Interviewer: The binder, an antibody Fv, covers a largely helical surface of a P27 family phage terminase small subunit from Bacillaceae, along with an adjoining loop.

The target sequence, possibly a single domain, is: MRVSDINKLRQELLKEYENDALKRAYVERYISFLKIDKKCDTDINKNGTMIWIVNGSQRFAKTNPAVTTKLEIAKKLERLEHLIGIAAEPEAPPPKEEKKNKRKSSLI

The starting Fv is: VH: QVQLQQPGAELVKPGASVKLSCKASGYDFTSKYMNWVKQRPGQGLEWIGNVFPSSGDTNYNEKFKNKATLTVDTSSSTAYMQLSSLTSDDSAFYYCVRSKLGIFDYWGQGTLVTVSA VL: EIVMTQAAPSVPVTPGESVSISCRSSKSLLFYKSSNFLNWFLQRPGQSPQLLIYRASSRASGVPDRFSGSGSETAFTLRTSRVEAEDVGVYYCMQTFESPYTFGSGTKLELK

A model of the two together, with the target as the first chain:
């Protein structure tokens, strides 16, 4: 995914939240993490998922730090996708209709 | 509760124009796109275009760009679609549908437009 | 423009059966590694369409859990278990991945 595609996505999402400062902040954070994820992909494509470390006559393989970074931000990306409304909802148990509650139209 | 109220029917002459209304209530009219969808009897559904009420920005299906004009009046929470140069091909149900992030979650009951000589 | 194909124009059913309805798109609907921008609607006779499923697999509020959606990218399935009389009507898929938004041709569920 090109950086220009990420910037286009930013504009599309912000149009949907023209007057919602909180959601716009979530969008900006989501876009920031997508750009970091893209830089990690570039690093992995160039250097591979494993990096060889040489110490004298010894060689060790370790995970590319870019792979580790992608794993760390993956959960944050998933959460942000839910907060900004672009994720599919997981299959959860049917919601129980508790005593009261707010079944507001904003989600439907 | 959300409501999108549309008149049930419009009878119009060929060559004329008609302005269809969609009055929204029960939610913040300015927070969601308003879309318009055409359904001819025995045929499928066609997306005409949408408008974002707070800015008035529109997006049109190229097929309808010279047929439909989408506007809003935020003071009355009403969306409008004007259809011009009507022909028998324009006889159909026309729905208003709100959407957010591509989720088309609430449909009006539709207006049946009949173009009759 | 993205073409949405529902190969079956109608499916005859008996109440209590489980049925599946297919929809295919001419282009992937997977949005930036996140979710598929596909809706499913039911239009009952004499009524406007009603949203059943959004994002390919999420049920809309108030929709019975016998309806489920699955699939990704270009191939999608709506399934309904234990069909009831109120499930009769025309089922449409719709993509909202890119403008112009487009619908499938519809699949009619009919009682045998």
């Amino acid at each position: 995914m090109r950086v220009s595609d990420i910037n286009k996505l930013r504009q599309e999402l912000l149009k949907e939240y023209e007057n919602d400062a909180l959601k716009r902040a979530y969008v900006e954070r989501y876009i920031s993490f997508l750009k970091i994820d893209k830089k990690c992909d570039t690093d992995i494509n160039k250097n591979g998922t494993m990096i060889w470390i040489v110490n004298g006559s010894q060689r060790f393989a370790k995970t590319n730090p870019a792979v580790t970074t992608k794993l760390e931000i993956a959960k944050k990306l998933e959460r942000l996708e839910h907060l900004i409304g672009i994720a599919a909802e997981p299959e959860a148990p049917p919601p129980k209709e508790e005593k009261k509650n707010k079944r507001k139209s904003s989600l439907i | 509760q959300v409501q999108l109220q549309q008149p049930g029917a419009e009878l119009v002459k060929p060559g004329a124009s008609v302005k269809l209304s969609c009055k929204a209530s029960g939610y913040d009219f300015t927070s969601k796109y308003m879309n318009w969808v055409k359904q001819r009897p025995g045929q499928g559904l066609e997306w005409i275009g949408n408008v974002f009420p707070s800015s008035g920005d529109t997006n049109y299906n190229e097929k309808f760009k010279n047929k439909a004009t989408l506007t809003v009046d935020t003071s009355s929470s009403t969306a409008y679609m004007q259809l011009s140069s009507l022909t028998s091909d324009d006889s159909a149900f026309y729905y208003c549908v709100r959407s957010k992030l591509g989720i088309f979650d609430y449909w009006g009951q539709g207006t049946l437009v009949t173009v009759s000589a | 423009e993205i073409v949405m194909t529902q190969a079956a124009p109608s499916v005859p059913v008996t109440p209590g059966e489980s049925v599946s309805i297919s929809c295919r798109s001419s282009k992937s609907l997977l949005f930036y590694k996140s979710s598929n921008f596909l809706n499913w609607f039911l239009q009952r006779p004499g009524q406007s369409p009603q949203l059943l499923i959004y994002r390919a697999s999420s049920r809309a509020s108030g929709v019975p859990d016998r309806f489920s959606g699955s699939g990704s990218e270009t191939a999608f399935t709506l399934r309904t278990s234990r069909v009831e009389a109120e499930d009769v009507g025309v089922y449409y898929c719709m993509q909202t991945f890119e403008s112009p938004y487009t619908f499938g041709s519809g699949t009619k569920l009919e009682l045998k």

What does that surface offer?

Designer: Acidic side chains, including Glu16 and Glu81, border hydrophobic ones such as Leu9, Tyr17 and Ile86. Binder residues carry VH or VL, the rest are the target's, and numbering runs sequentially along each chain. All structures and outcomes here are computed predictions, untested by experiment.

Interviewer: What verdict would you give the first step, VH Tyr33Ile + Leu101Gly?

Designer: Very unfavourable; predicted binding drops sharply. In the parent sequence, our best design so far, VH Tyr33 rests on Glu16, while VH Leu101 in CDR-H3 lies against Glu16, Tyr17, Gly85 and Ile86. The variant has no reliable pose. Both edits remove packing surface, so neither can be singled out.

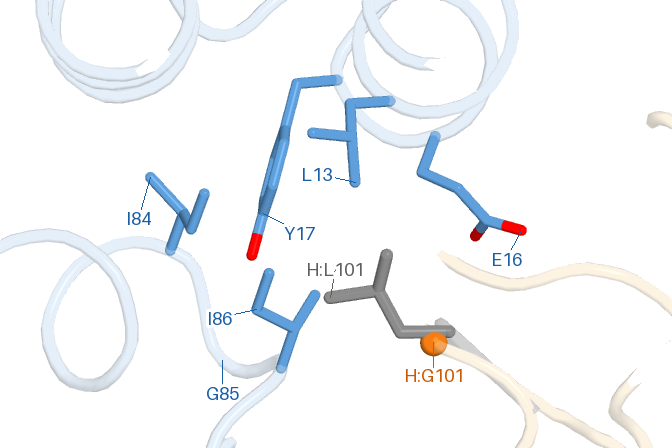
VH Leu101Gly, laid onto the parent's pose near target Glu16, Tyr17 and Ile86, with the old side chain gray, the new orange and target residues blue. In every panel, a dashed line is a polar contact in that particular model; the text goes by what most predictions agree on, which may be fewer bonds.

Interviewer: Is the VH Leu101His variant going to bind worse?

Designer: Yes, much worse in the prediction, with no dependable pose. In this parent, a polar ring seems a poor substitute for leucine's hydrophobic contact with Tyr17 and Ile86.

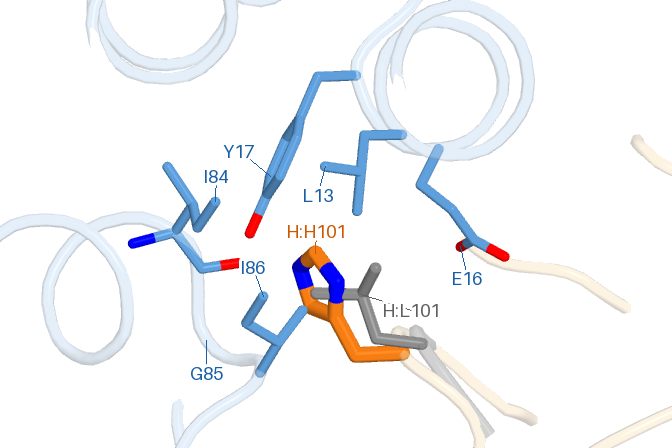
VH Leu101His, laid onto the parent's pose near target Tyr17, Gly85 and Ile86.

Interviewer: Is VH Leu101Tyr a neutral change?

Designer: No, it's predicted to be highly detrimental, and the placement is again uncertain. Tyrosine may be too large for the space leucine fills.

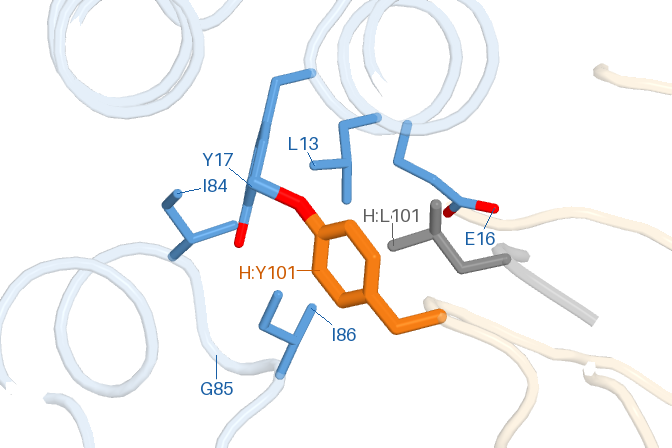
VH Leu101Tyr beside target Leu13, Tyr17 and Ile86.

Interviewer: How does VL Tyr32Leu + Ser34Gly look?

Designer: Poor; modelled binding deteriorates. In CDR-L1, VL Tyr32 covers Met1, Asp5 and Leu9, and VL Ser34 hydrogen-bonds to Glu81. The edits remove a ring and a hydroxyl together, and no convincing pose emerges.

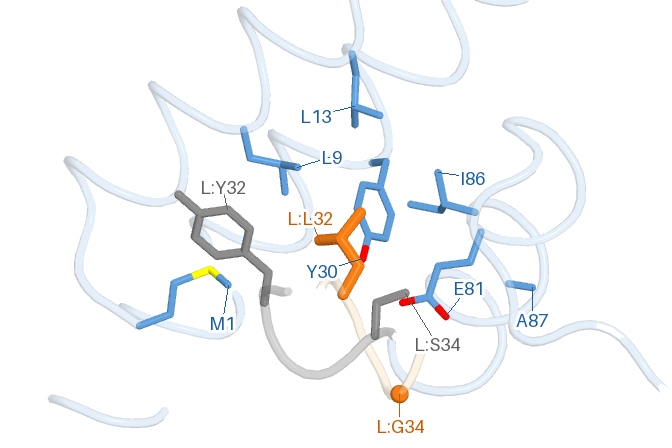
VL Tyr32Leu + Ser34Gly near target Met1, Leu9 and Glu81.

Interviewer: What's your verdict on VH Asp105Phe?

Designer: Unfavourable; predicted binding goes down and the pose becomes uncertain. VH Asp105 has no lasting target contact, so contacts don't explain this. It may help shape CDR-H3.

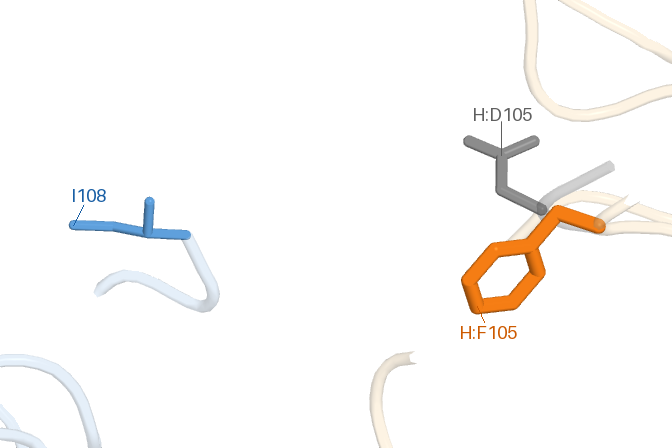
VH Asp105Phe with target Ile108.

Interviewer: Will VL Ser34Gly alone bind worse?

Designer: Yes, it's expected to, and it lacks a trustworthy pose. Glycine cannot make serine's side-chain hydrogen bond to Glu81 and may loosen the loop. This edit hurts even with VL Tyr32 intact.

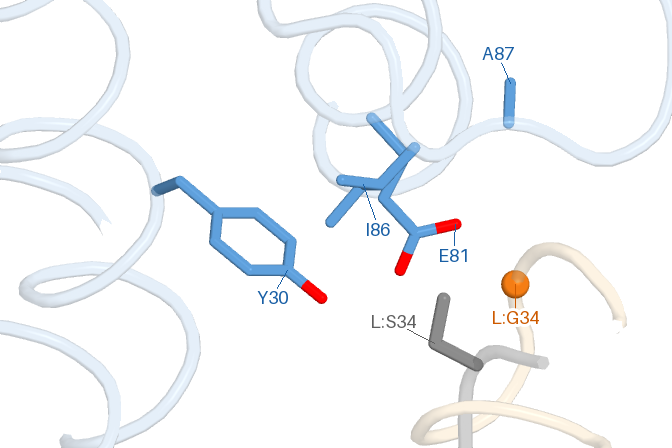
VL Ser34Gly near target Glu81, Ile86 and Ala87.

Interviewer: Is VL Phe37Ile neutral?

Designer: No, it's computed to be detrimental. VL Phe37 leans on Ile86, and the smaller, branched isoleucine may not reach as well, though the pose is too uncertain to tell.

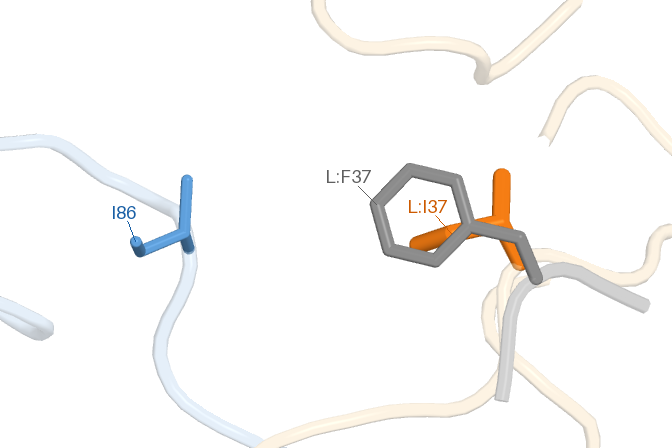
VL Phe37Ile beside target Ile86.

Interviewer: How does VH Gly102Arg look?

Designer: Promising: predicted binding improves. The glycine makes no steady contact, whereas arginine lies along Glu12 and forms a salt bridge with it, plausibly the source of the gain. The pose shifts too: VH Tyr33 reaches Glu12, and VH Phe52 moves from Glu18 to Lys15 and Glu16. This becomes the parent sequence.

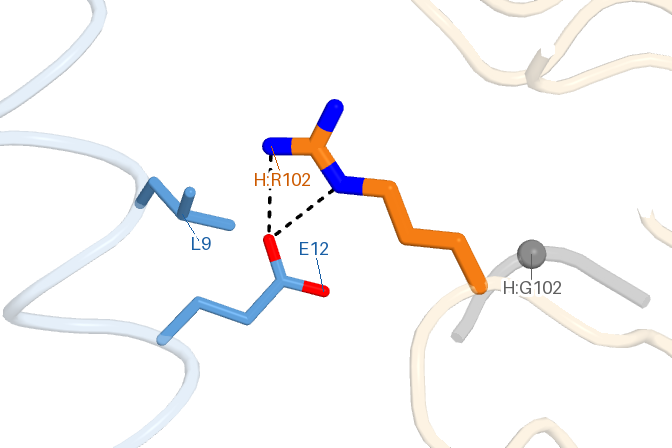
VH Gly102Arg beside target Leu9 and Glu12.

Interviewer: What verdict would you give VL Phe31Met?

Designer: Very favourable; predicted binding rises sharply, and the edit is kept. In the shifted pose, phenylalanine touches Met1, Leu9, Tyr30 and Leu34. Methionine retains only Met1 and Leu9, while VL Phe97 gains contact with Met1. The contacts alone don't explain so large a gain; perhaps a flexible chain fits more easily than a rigid ring.

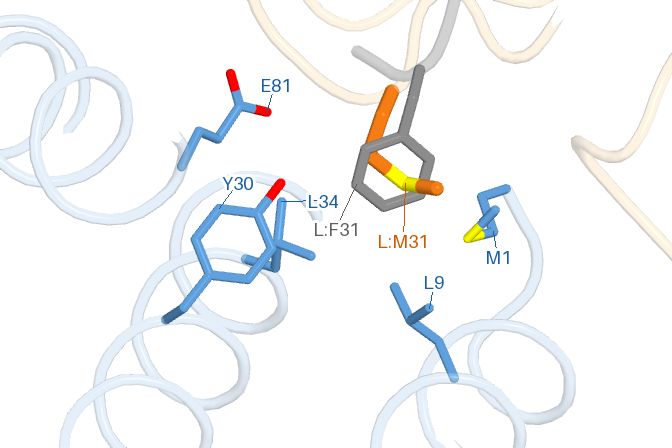
VL Phe31Met among target Met1, Leu9, Tyr30 and Leu34.

Interviewer: Is VH Arg102Tyr going to bind worse?

Designer: Yes, far worse, as modelled. Tyrosine touches Leu9 and Glu12 and hydrogen-bonds to the latter, but the salt bridge goes and the pose moves. A neutral hydrogen bond apparently cannot replace the charge pairing.

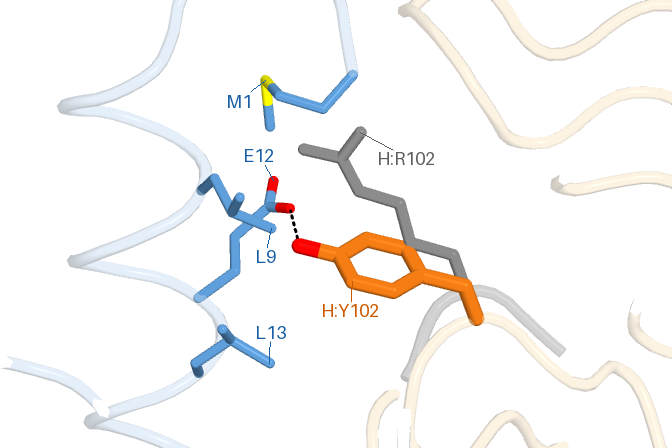
VH Arg102Tyr beside target Leu9 and Glu12.

Interviewer: Is VH Leu101His + VL Met31Leu a neutral change?

Designer: No, it's predicted to be beneficial, and both edits enter the parent sequence. VH His101 keeps leucine's packing and backbone hydrogen bond to Glu16, reaches Leu13, and adds hydrogen bonds to Tyr17 and the Gly85 backbone. VL Leu31 stays on Met1 and trades Leu9 for Tyr30 and Leu34.

The same histidine fared badly in the starting design. The shifted pose or the new VL residue may now let it find polar partners, but the credit can't be divided between these edits.

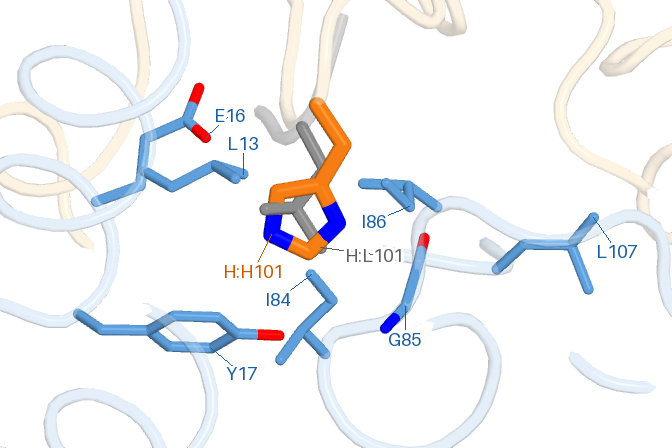
VH Leu101His among target Leu13, Glu16, Tyr17, Gly85 and Ile86.

Interviewer: How does VL Leu31Phe look?

Designer: Very poor; computed binding deteriorates steeply. Phenylalanine adds Ile6 and Leu9 to leucine's contacts, but the pose shifts, with VH Arg102 leaving Leu9 and VL Tyr32 leaving Glu81. Together with the methionine result, this suggests the ring is too bulky or rigid here, even though it touches more.

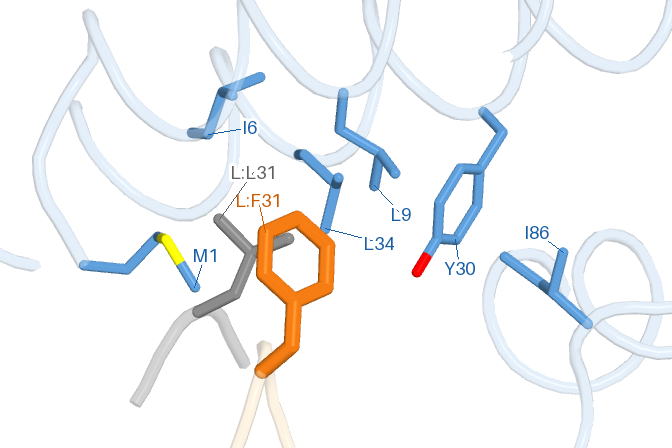
VL Leu31Phe among target Met1, Ile6, Leu9, Tyr30 and Leu34.

Interviewer: And your verdict on VH Lys32Tyr + VL Tyr32Thr?

Designer: Unfavourable; predicted binding goes down. VH Lys32 rests on Ile108, a contact tyrosine doesn't keep. VL Tyr32 now spreads across Leu77, Glu78 and Glu81, whereas threonine offers only a hydrogen bond to Glu81. The pose moves, and VH His101 loses Leu13. Lost packing on either chain could be responsible.

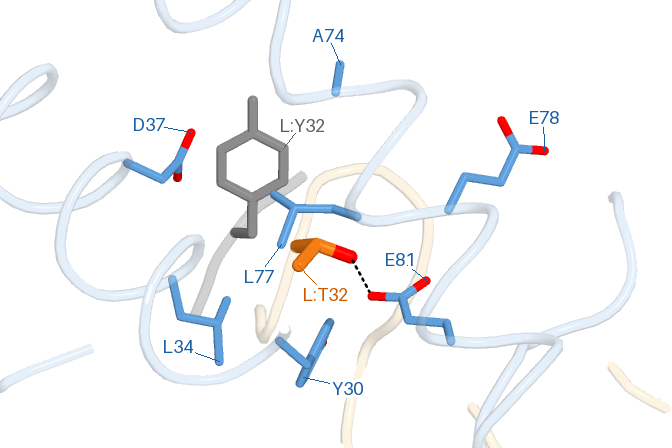
VL Tyr32Thr near target Leu77, Glu78 and Glu81.

Interviewer: Will VH Ser31Asn bind worse?

Designer: No, about equally in the prediction. Both small polar residues only graze Glu16, which probably leaves little to gain or lose. Elsewhere, Glu81 swaps a hydrogen bond with VL Ser34 for one with the VL Lys33 backbone. The parent sequence keeps serine.

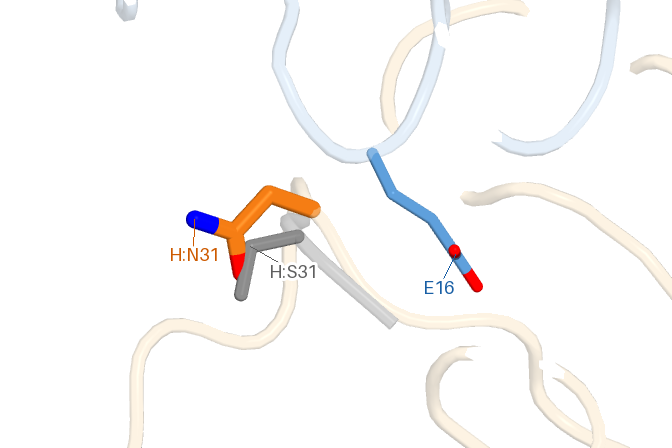
VH Ser31Asn near target Glu16.

Interviewer: Is VH Arg102Gly neutral?

Designer: No, it's expected to be severely detrimental. Glycine gives up the Glu12 salt bridge and the packing against Leu9, and the complex has no reliable pose. The parent sequence evidently depends on this arginine.

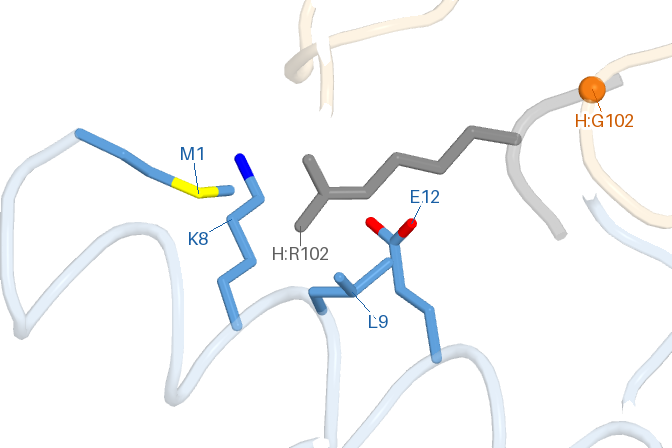
VH Arg102Gly near target Leu9 and Glu12.

Interviewer: How does VH His101Trp + VL Arg55Trp look?

Designer: Very poor; modelled binding falls a long way. VH Trp101 still touches Leu13, Tyr17 and Ile86, but lacks histidine's hydrogen bonds to Tyr17 and Gly85. VL Trp55 lies along Gly85 to Ala88 without arginine's hydrogen bond to the Ile86 backbone. The pose shifts. Trading hydrogen bonds for bulk probably hurts, though neither edit is tested alone.

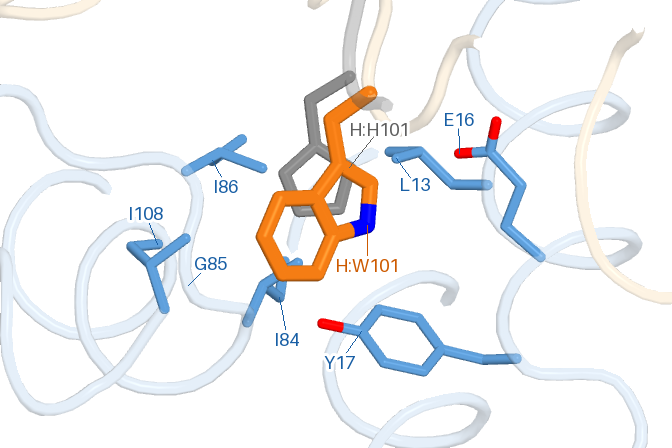
VH His101Trp among target Leu13, Tyr17, Gly85 and Ile86.

Interviewer: Which design comes out best overall?

Designer: The one carrying VH Leu101His + VH Gly102Arg + VL Phe31Leu. It is predicted to bind far better than the start, with a confidently modelled interface.

Its sequence is: VH: QVQLQQPGAELVKPGASVKLSCKASGYDFTSKYMNWVKQRPGQGLEWIGNVFPSSGDTNYNEKFKNKATLTVDTSSSTAYMQLSSLTSDDSAFYYCVRSKHRIFDYWGQGTLVTVSA VL: EIVMTQAAPSVPVTPGESVSISCRSSKSLLLYKSSNFLNWFLQRPGQSPQLLIYRASSRASGVPDRFSGSGSETAFTLRTSRVEAEDVGVYYCMQTFESPYTFGSGTKLELK

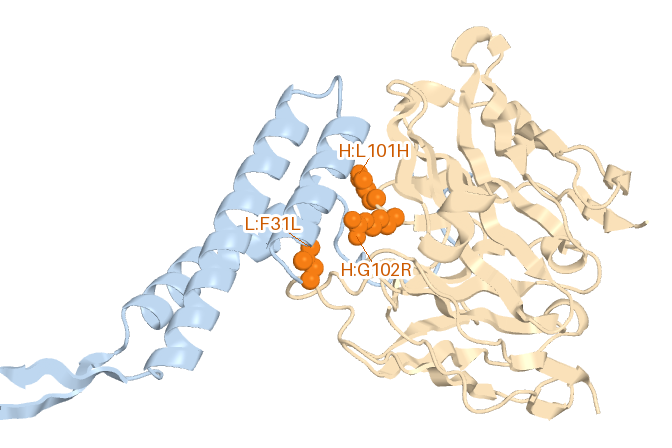
The whole final complex, with the target pale blue, the binder pale orange and side chains that differ from the start as orange spheres.

Interviewer: What does this target want from a binder?

Designer: The predictions favor a long, positive side chain at VH 102 to pair with Glu12, and a non-aromatic hydrophobic one, leucine or methionine, at VL 31 beside Met1. At VH 101 they favor a medium-sized residue against Tyr17 and Ile86: leucine in the starting setting, or hydrogen-bonding histidine alongside VH Arg102 and VL Leu31.

They also favor keeping VL Ser34 for Glu81, along with VL Phe37 and VH Asp105. VL Tyr32 on Leu77 to Glu81 and VL Arg55 on the Ile86 backbone look useful, though that evidence comes from paired edits. They argue against large rings at VH 101 or VL 31, glycine or tyrosine at VH 102, and extra packing that displaces neighbouring contacts.